A glutamate on a short loop, flanked by helices rich in aromatic residues, marked the site on the target, an SCP domain-containing protein from Hyphomicrobiales. The binder was an 83-residue minibinder. Binding was never measured; all structures and effects described here are computed predictions.

Target sequence: MSERPGKIASLSAALLALAACGDADRVVSRGAQEPSFYRSLAARGARVDAQAARDMISLYRRNNGLADLSIDETLQQAAQAQADAMAAANSLDHDVRGSLDMRLTAKGLRSVSAMENVSAGYHTLAEAFSGWRQSTPHNKNLLAPRATRMGIATAFAPGTKYKVYWALILMD

Starting binder sequence: SKEEALKKVKKMLRELEKLASEKKPDKKKVRAKLQQIQEIAVKYPTEEIIKELKKYAERLKDSPLTAWWLEHIVKQVKEAKNQ

Computed backbone of the complex, before any changes:
């Protein structure tokens, strides 16, 4: 008989396990779930997992002898406003809402060192992080020596060429 | 069993290291191996598995997505262990 009957008989050992495994299947599925940084952000209401981004970038920074970053709520708001503005304008542009310095000053932030990565077209945090590492100016910003705080956001605009717009802000 | 799970996780971590250390790693193979490790580790959540995962996260720090995913698995195993 085909090699499949043995496997199907193993799935039929399921006669006991399937009934008992309803909850176990949920637990296993939940436990086997991919990290949020592989989840597509090309969806209505999708939000990048800022904590995952902070952990991932901080690990990269530590491997380069640099300090961890912390998420700053004001920088989160600034990053979201930037991503939203680029999505609404269908434009990849650092200055779509004025310069980074002006935007941070307007939010009451004082900085001697602030950097911004903007991108469009990445659908996942993994793609964005890989792309930023492979781009000299973006990688320089990820490894900014004085940075201690960050904010990161995406905006989904399905009618645009790129669909997903990204802003990452790092500052001292 | 917990012993069999530990042996299998150790073997898979060695395989992951080989995949991630290639000159041009096959991202699909690395991702699939990480998913396999995660599934077993969460099902049999032990301190020994946590120790192995942390060891390889450090060894693979030059592959930051892989290292981060291993740290992510550590968090999930700790959660499953504490129920």
């Amino acid at each position: 008989m085909s090699e499949r009957p043995g496997k199907i008989a193993s799935l039929s050992a399921a006669l006991l396990a399937l009934a008992a495994c309803g909850d176990a299947d949920r637990v296993v599925s939940r436990g086997a779930q991919e990290p949020s940084f592989y989840r597509s952000l090309a969806a209505r209401g999708a939000r990048v997992d800022a904590q995952a981004a902070r952990d991932m970038i901080s690990l990269y920074r530590r491997n380069n002898g640099l300090a961890d970053l912390s998420i700053d709520e004001t920088l989160q708001q600034a990053a979201q406003a930037q991503a939203d503005a680029m999505a609404a304008a269908n434009s990849l542009d650092h200055d779509v809402r004025g310069s980074l310095d002006m935007r941070l000053t307007a939010k009451g932030l004082r900085s001697v060192s602030a950097m911004e990565n903007v991108s469009a077209g990445y659908h996942t945090l993994a793609e964005a992080f890989s792309g930023w590492r492979q781009s000299t100016p973006h990688n320089k910003n990820l490894l900014a020596p004085r940075a201690t705080r960050m904010g990161i956001a995406t905006a989904f605009a399905p009618g645009t060429k790129y669909k997903v717009y990204w802003a990452l802000i790092l500052m001292d | 069993s917990k012993e069999e799970a530990l042996k299998k996780v150790k073997k898979m971590l060695r395989e992951l290291e080989k995949l991630a250390s290639e000159k041009k790693p096959d991202k699909k193979k690395v991702r699939a191996k990480l998913q396999q490790i995660q599934e077993i580790a969460v099902k049999y959540p032990t301190e020994e598995i946590i120790k192995e995962l942390k060891k390889y996260a450090e060894r693979l720090k030059d592959s930051p997505l892989t290292a981060w995913w291993l740290e992510h698995i550590v968090k999930q195993v700790k959660e499953a262990k504490n129920q």

Each variant carried one edit to the binder and was compared with the current lead, initially the starting design. The first edit, K61S in a binder loop, is expected to make little difference. The binder could not be placed reliably on the target with either lysine or serine, leaving no contacts to compare.

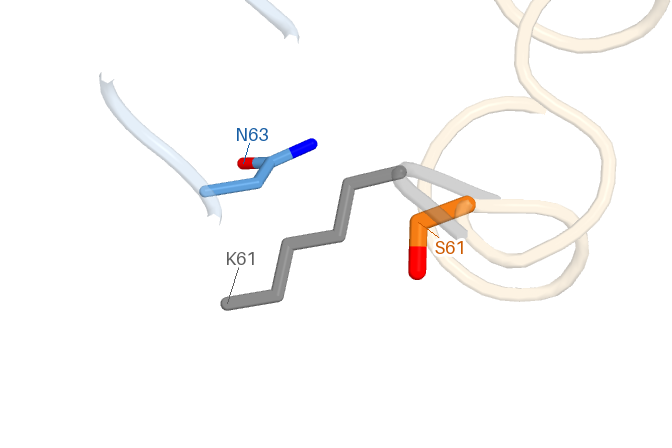
K61S near target N63, with the old side chain gray, the new one orange and target residues blue. In every panel, a dashed line is a polar contact in that particular model; the text goes by what most predictions agree on, which may be fewer bonds.

W69Y, in helix 4, is expected to help, and this variant became the current lead. The previously uncertain binder now took a defined position, with Y69 hydrogen-bonded to target E34 and resting against E34, P35 and Y38. A smaller ring with a hydroxyl may suit this junction of loop and helix.

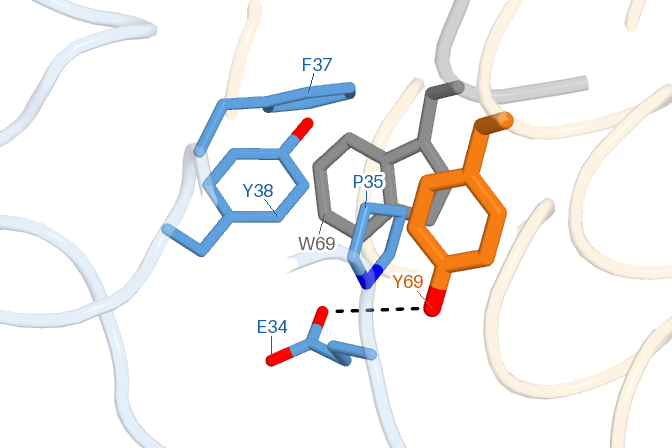
W69Y with target E34, P35, F37 and Y38.

No real change is expected from the loop edit D62K. Aspartate had only grazed target R133, and lysine only grazed N63, suggesting a peripheral position. Binder V42 gained a contact with target G31, but the edit was not kept.

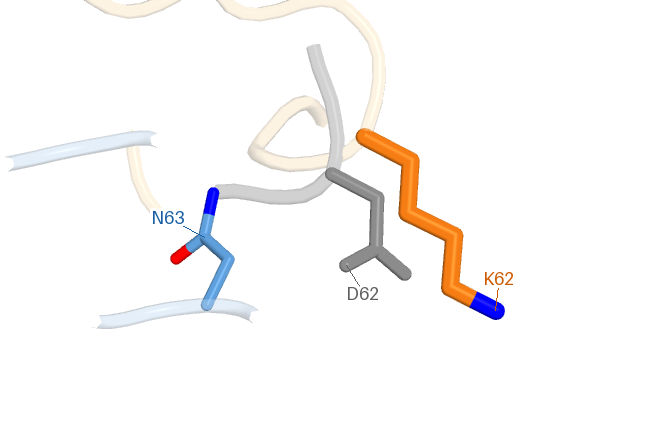
D62K beside target N63.

In helix 2, R31L is expected to hurt. Arginine had formed a salt bridge with target E34 and lain against Y38. Leucine cannot pair with a carboxylate, which may be why the binder's placement became uncertain again.

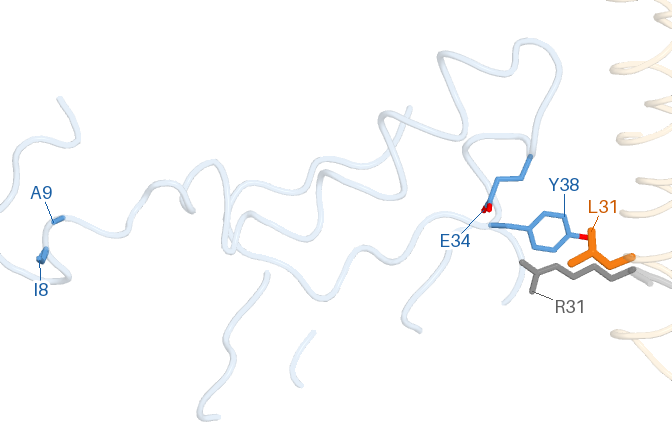
R31L with target I8, A9, E34 and Y38.

K61R is expected to be neutral, and the current lead stood. Both residues touched target N63 and hydrogen-bonded to it through the binder backbone, a bond that requires no particular side chain. Binder V42 again picked up target G31.

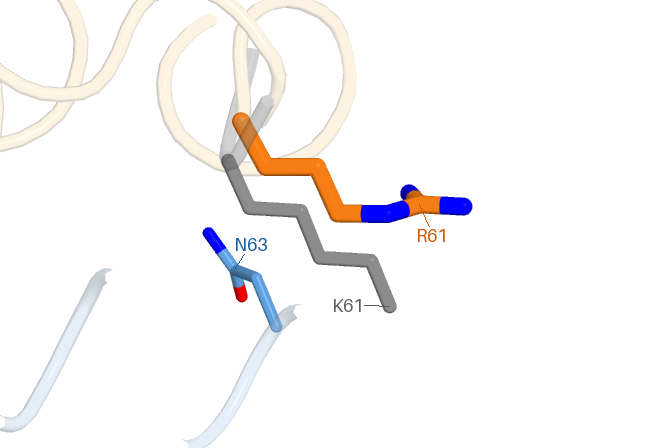
K61R beside target N63.

Trimming a helix 2 side chain with Q35A is expected to neither help nor hurt. Glutamine had hydrogen-bonded to target E34, which alanine scarcely reached, and binder Y69 lost its own bond to E34. Both bonds therefore appeared dispensable here, so the benefit of Y69 may owe more to ring fit than to its hydroxyl.

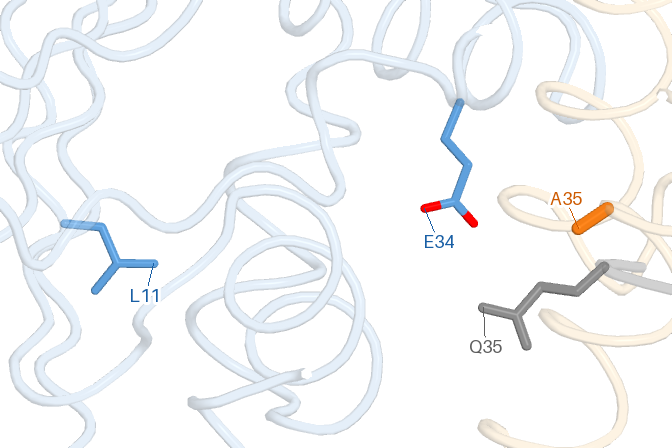
Q35A with target L11 and E34.

W68E, in helix 4, is expected to help greatly, and it joined W69Y in the current lead. Tryptophan had contacted target F37 and D55; glutamate kept both and added M56, although it brought a negative charge close to that of D55. A slimmer, flexible side chain may fit this surface better, but the contacts did not fully explain so large a gain.

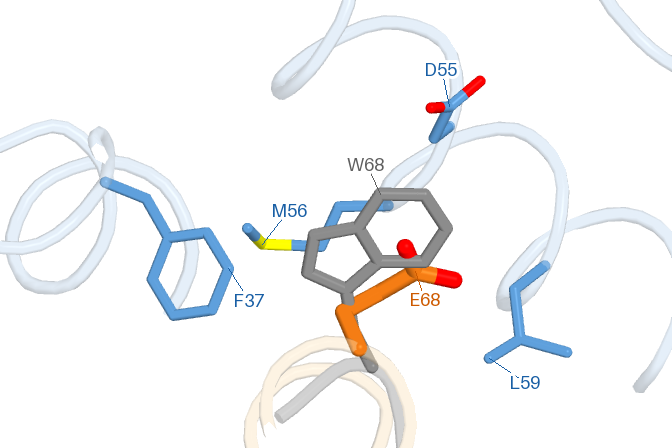
W68E with target F37, D55, M56 and L59.

R31I is expected to hurt badly. Isoleucine still touched target Y38, but the salt bridge to E34 was gone, and binder Q35 and Y69 also lost contacts with E34. Together with R31L, this suggested that arginine anchors the target glutamate in a way these hydrophobic residues cannot.

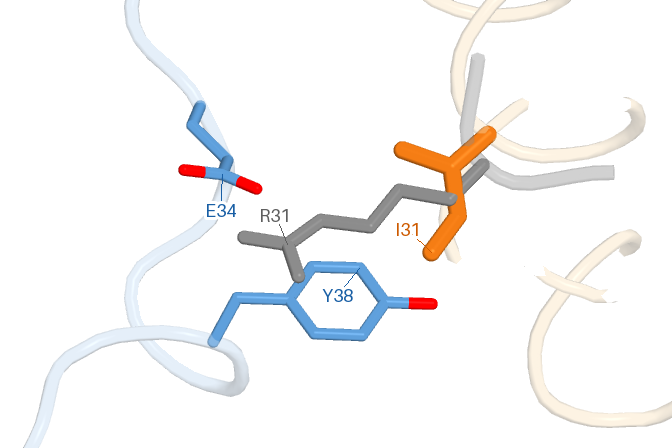
R31I with target E34 and Y38.

The helix 4 edit P64V is expected to help and was carried forward. Proline had touched target Y60 and F129, whereas valine reached M56 and L59 as well. Its compact, branched side chain probably filled this hydrophobic patch more completely.

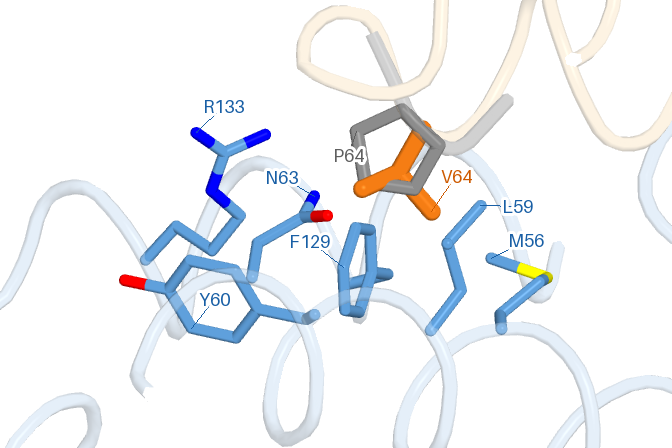
P64V with target M56, L59, Y60, N63, F129 and R133.

Little effect is expected from Q35K, which was not retained. Lysine stayed against target E34 but lost the glutamine's hydrogen bond and formed no salt bridge. As with alanine, the position appeared tolerant.

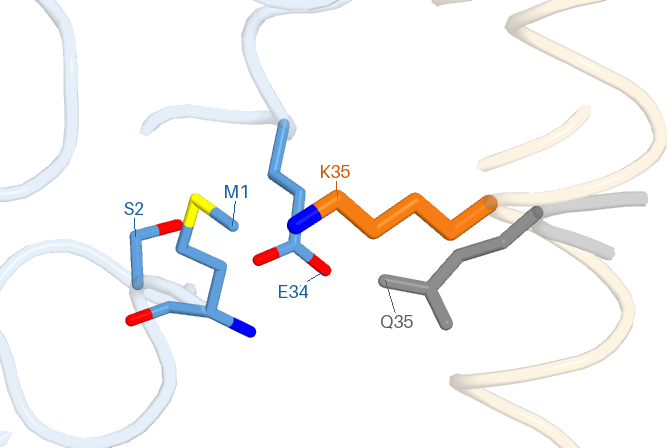
Q35K with target M1, S2 and E34.

Y69E is expected to hurt severely. Tyrosine had contacted target E34, P35 and Y38, and without it the binder had no dependable placement. Loss of the ring and repulsion from E34 were both plausible causes, which this variant could not separate.

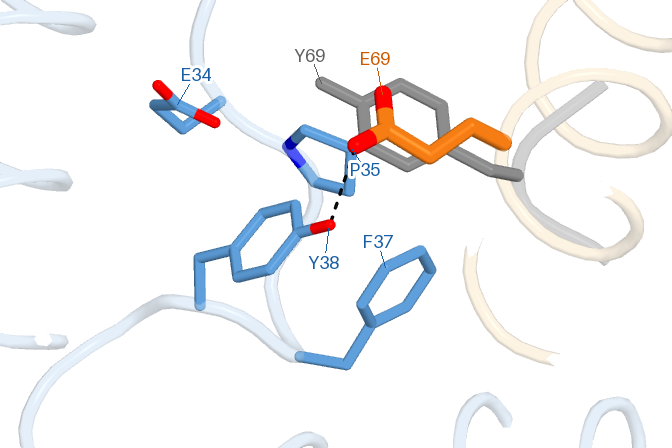
Y69E with target E34, P35, F37 and Y38.

Q38D, in helix 2, is expected to hurt. Aspartate kept the contact with target A32 but lost the hydrogen bond to the Q33 backbone, perhaps because it is shorter and has no amide donor. Contacts also shifted farther away: binder V64 left target M56 and L59 for S130, and binder K61 lost its backbone bond to N63.

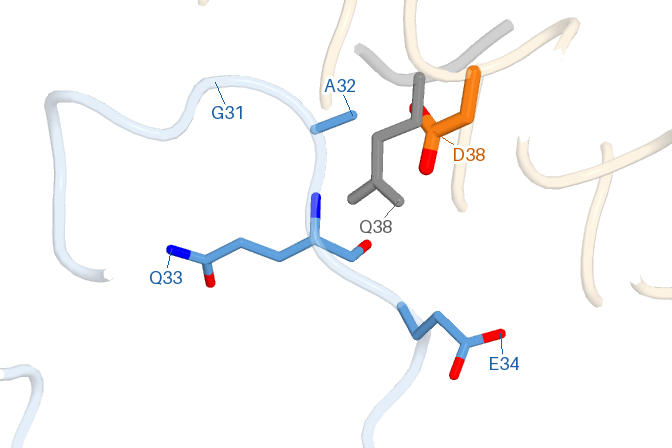
Q38D with target G31, A32, Q33 and E34.

With E68M, predicted binding is expected to stay about level, so glutamate remained. Methionine touched target F37, D55 and M56, removing the charge conflict but missing L59, which glutamate reached in the current lead. The earlier gain at this position thus probably came from replacing a bulky ring with a flexible chain, not from adding charge.

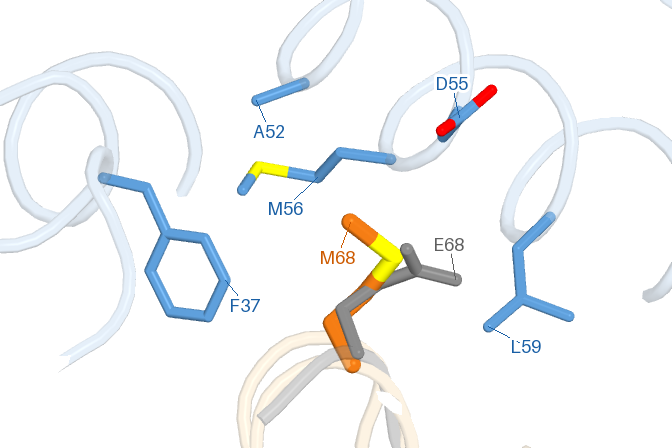
E68M with target F37, A52, D55, M56 and L59.

K61H is expected to have no appreciable effect. Histidine preserved the backbone bond to target N63 and added a side-chain hydrogen bond to it. The extra bond brought no evident benefit, possibly because water competes for such groups, and lysine stayed.

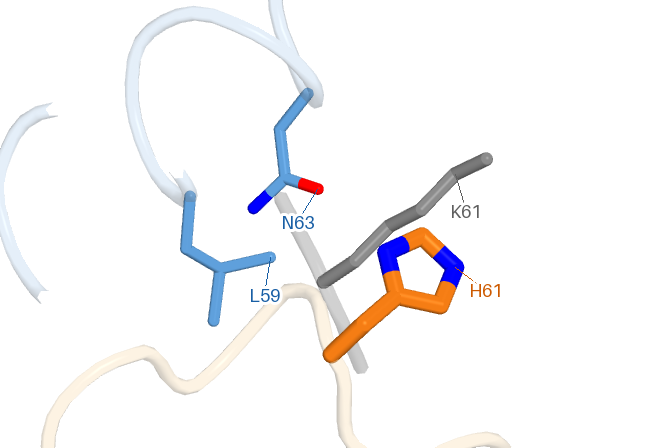
K61H with target L59 and N63.

Enlarging the valine with V64W is expected to hurt a great deal. Tryptophan retained target Y60 and F129 but exchanged M56 and L59 for N63 and R133. Binder K61 lost its bond to N63 and binder E68 left D55, while binder K27 gained a hydrogen bond to S130. The ring seemed too large for the space valine had occupied.

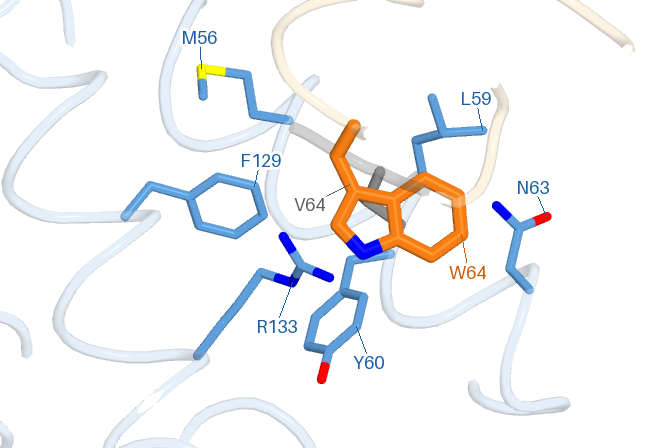
V64W with target M56, L59, Y60, N63, F129 and R133.

V64M is also expected to hurt, though less severely. Methionine left the valine's hydrophobic patch for target S130, R133 and Q134. Binder L65 lost target M56, and the bond from binder K61 to N63 again disappeared. Hydrophobicity alone was apparently insufficient; the position seemed to need a short side chain.

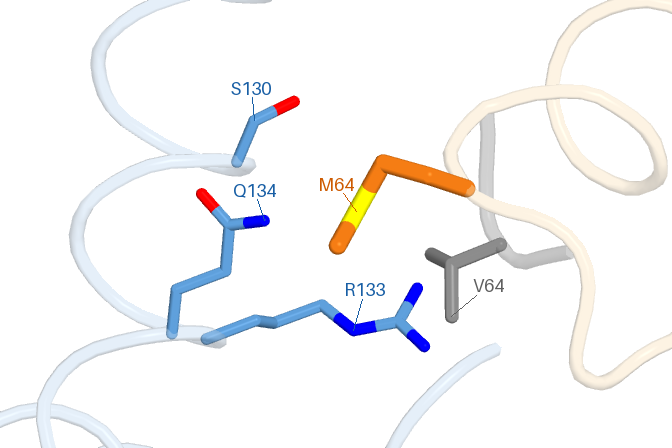
V64M with target S130, R133 and Q134, the old binder laid onto the new pose.

Q76L, in helix 4, is expected to hurt substantially. Glutamine had hydrogen-bonded to the backbone of target Q33, whereas leucine made no lasting contact. Binder Q38 lost target A32, V64 lost M56, and K61 lost its bond to N63, suggesting that the glutamine helped hold the whole interface in register.

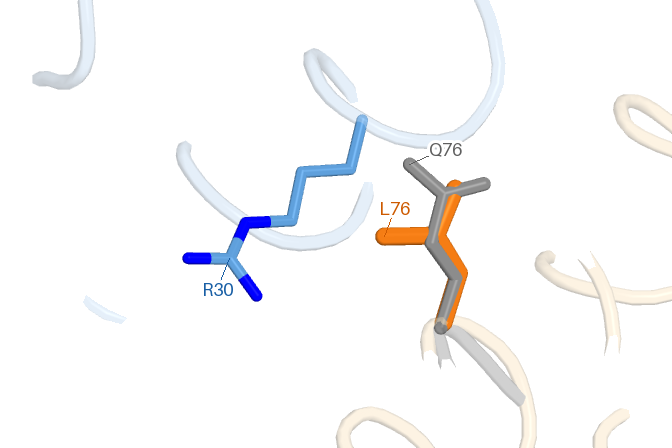
Q76L with target R30, the old binder laid onto the new pose.

The best design overall combined W69Y, W68E and P64V. Its interface was predicted with confidence, and it is expected to bind far better than the starting design.

Final binder sequence: SKEEALKKVKKMLRELEKLASEKKPDKKKVRAKLQQIQEIAVKYPTEEIIKELKKYAERLKDSVLTAEYLEHIVKQVKEAKNQ

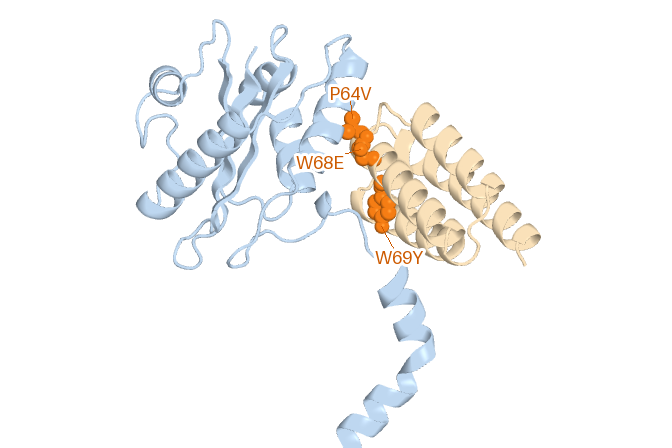
The final complex, with the target pale blue, the binder pale orange and side chains that differ from the start as orange spheres.

The predictions favored a binder that held the target's loop with polar groups and met the neighboring helices with side chains of modest size. At the loop, they favored arginine at binder position 31 to pair with target E34, tyrosine at 69 against E34, P35 and Y38, and glutamines at 38 and 76 to bond with the Q33 backbone. On the helices, they favored a compact valine at 64 against target M56, L59, Y60 and F129, and a flexible glutamate or methionine at 68. Binder L65 added hydrophobic contacts and H72 another bond to the Q33 backbone, but neither was varied.

Binder positions 35, 61 and 62 tolerated the edits tried. The predictions argued against aliphatic replacements at 31 or 76, acidic residues at 38 or 69, long or bulky side chains at 64, and tryptophan at 68 or 69.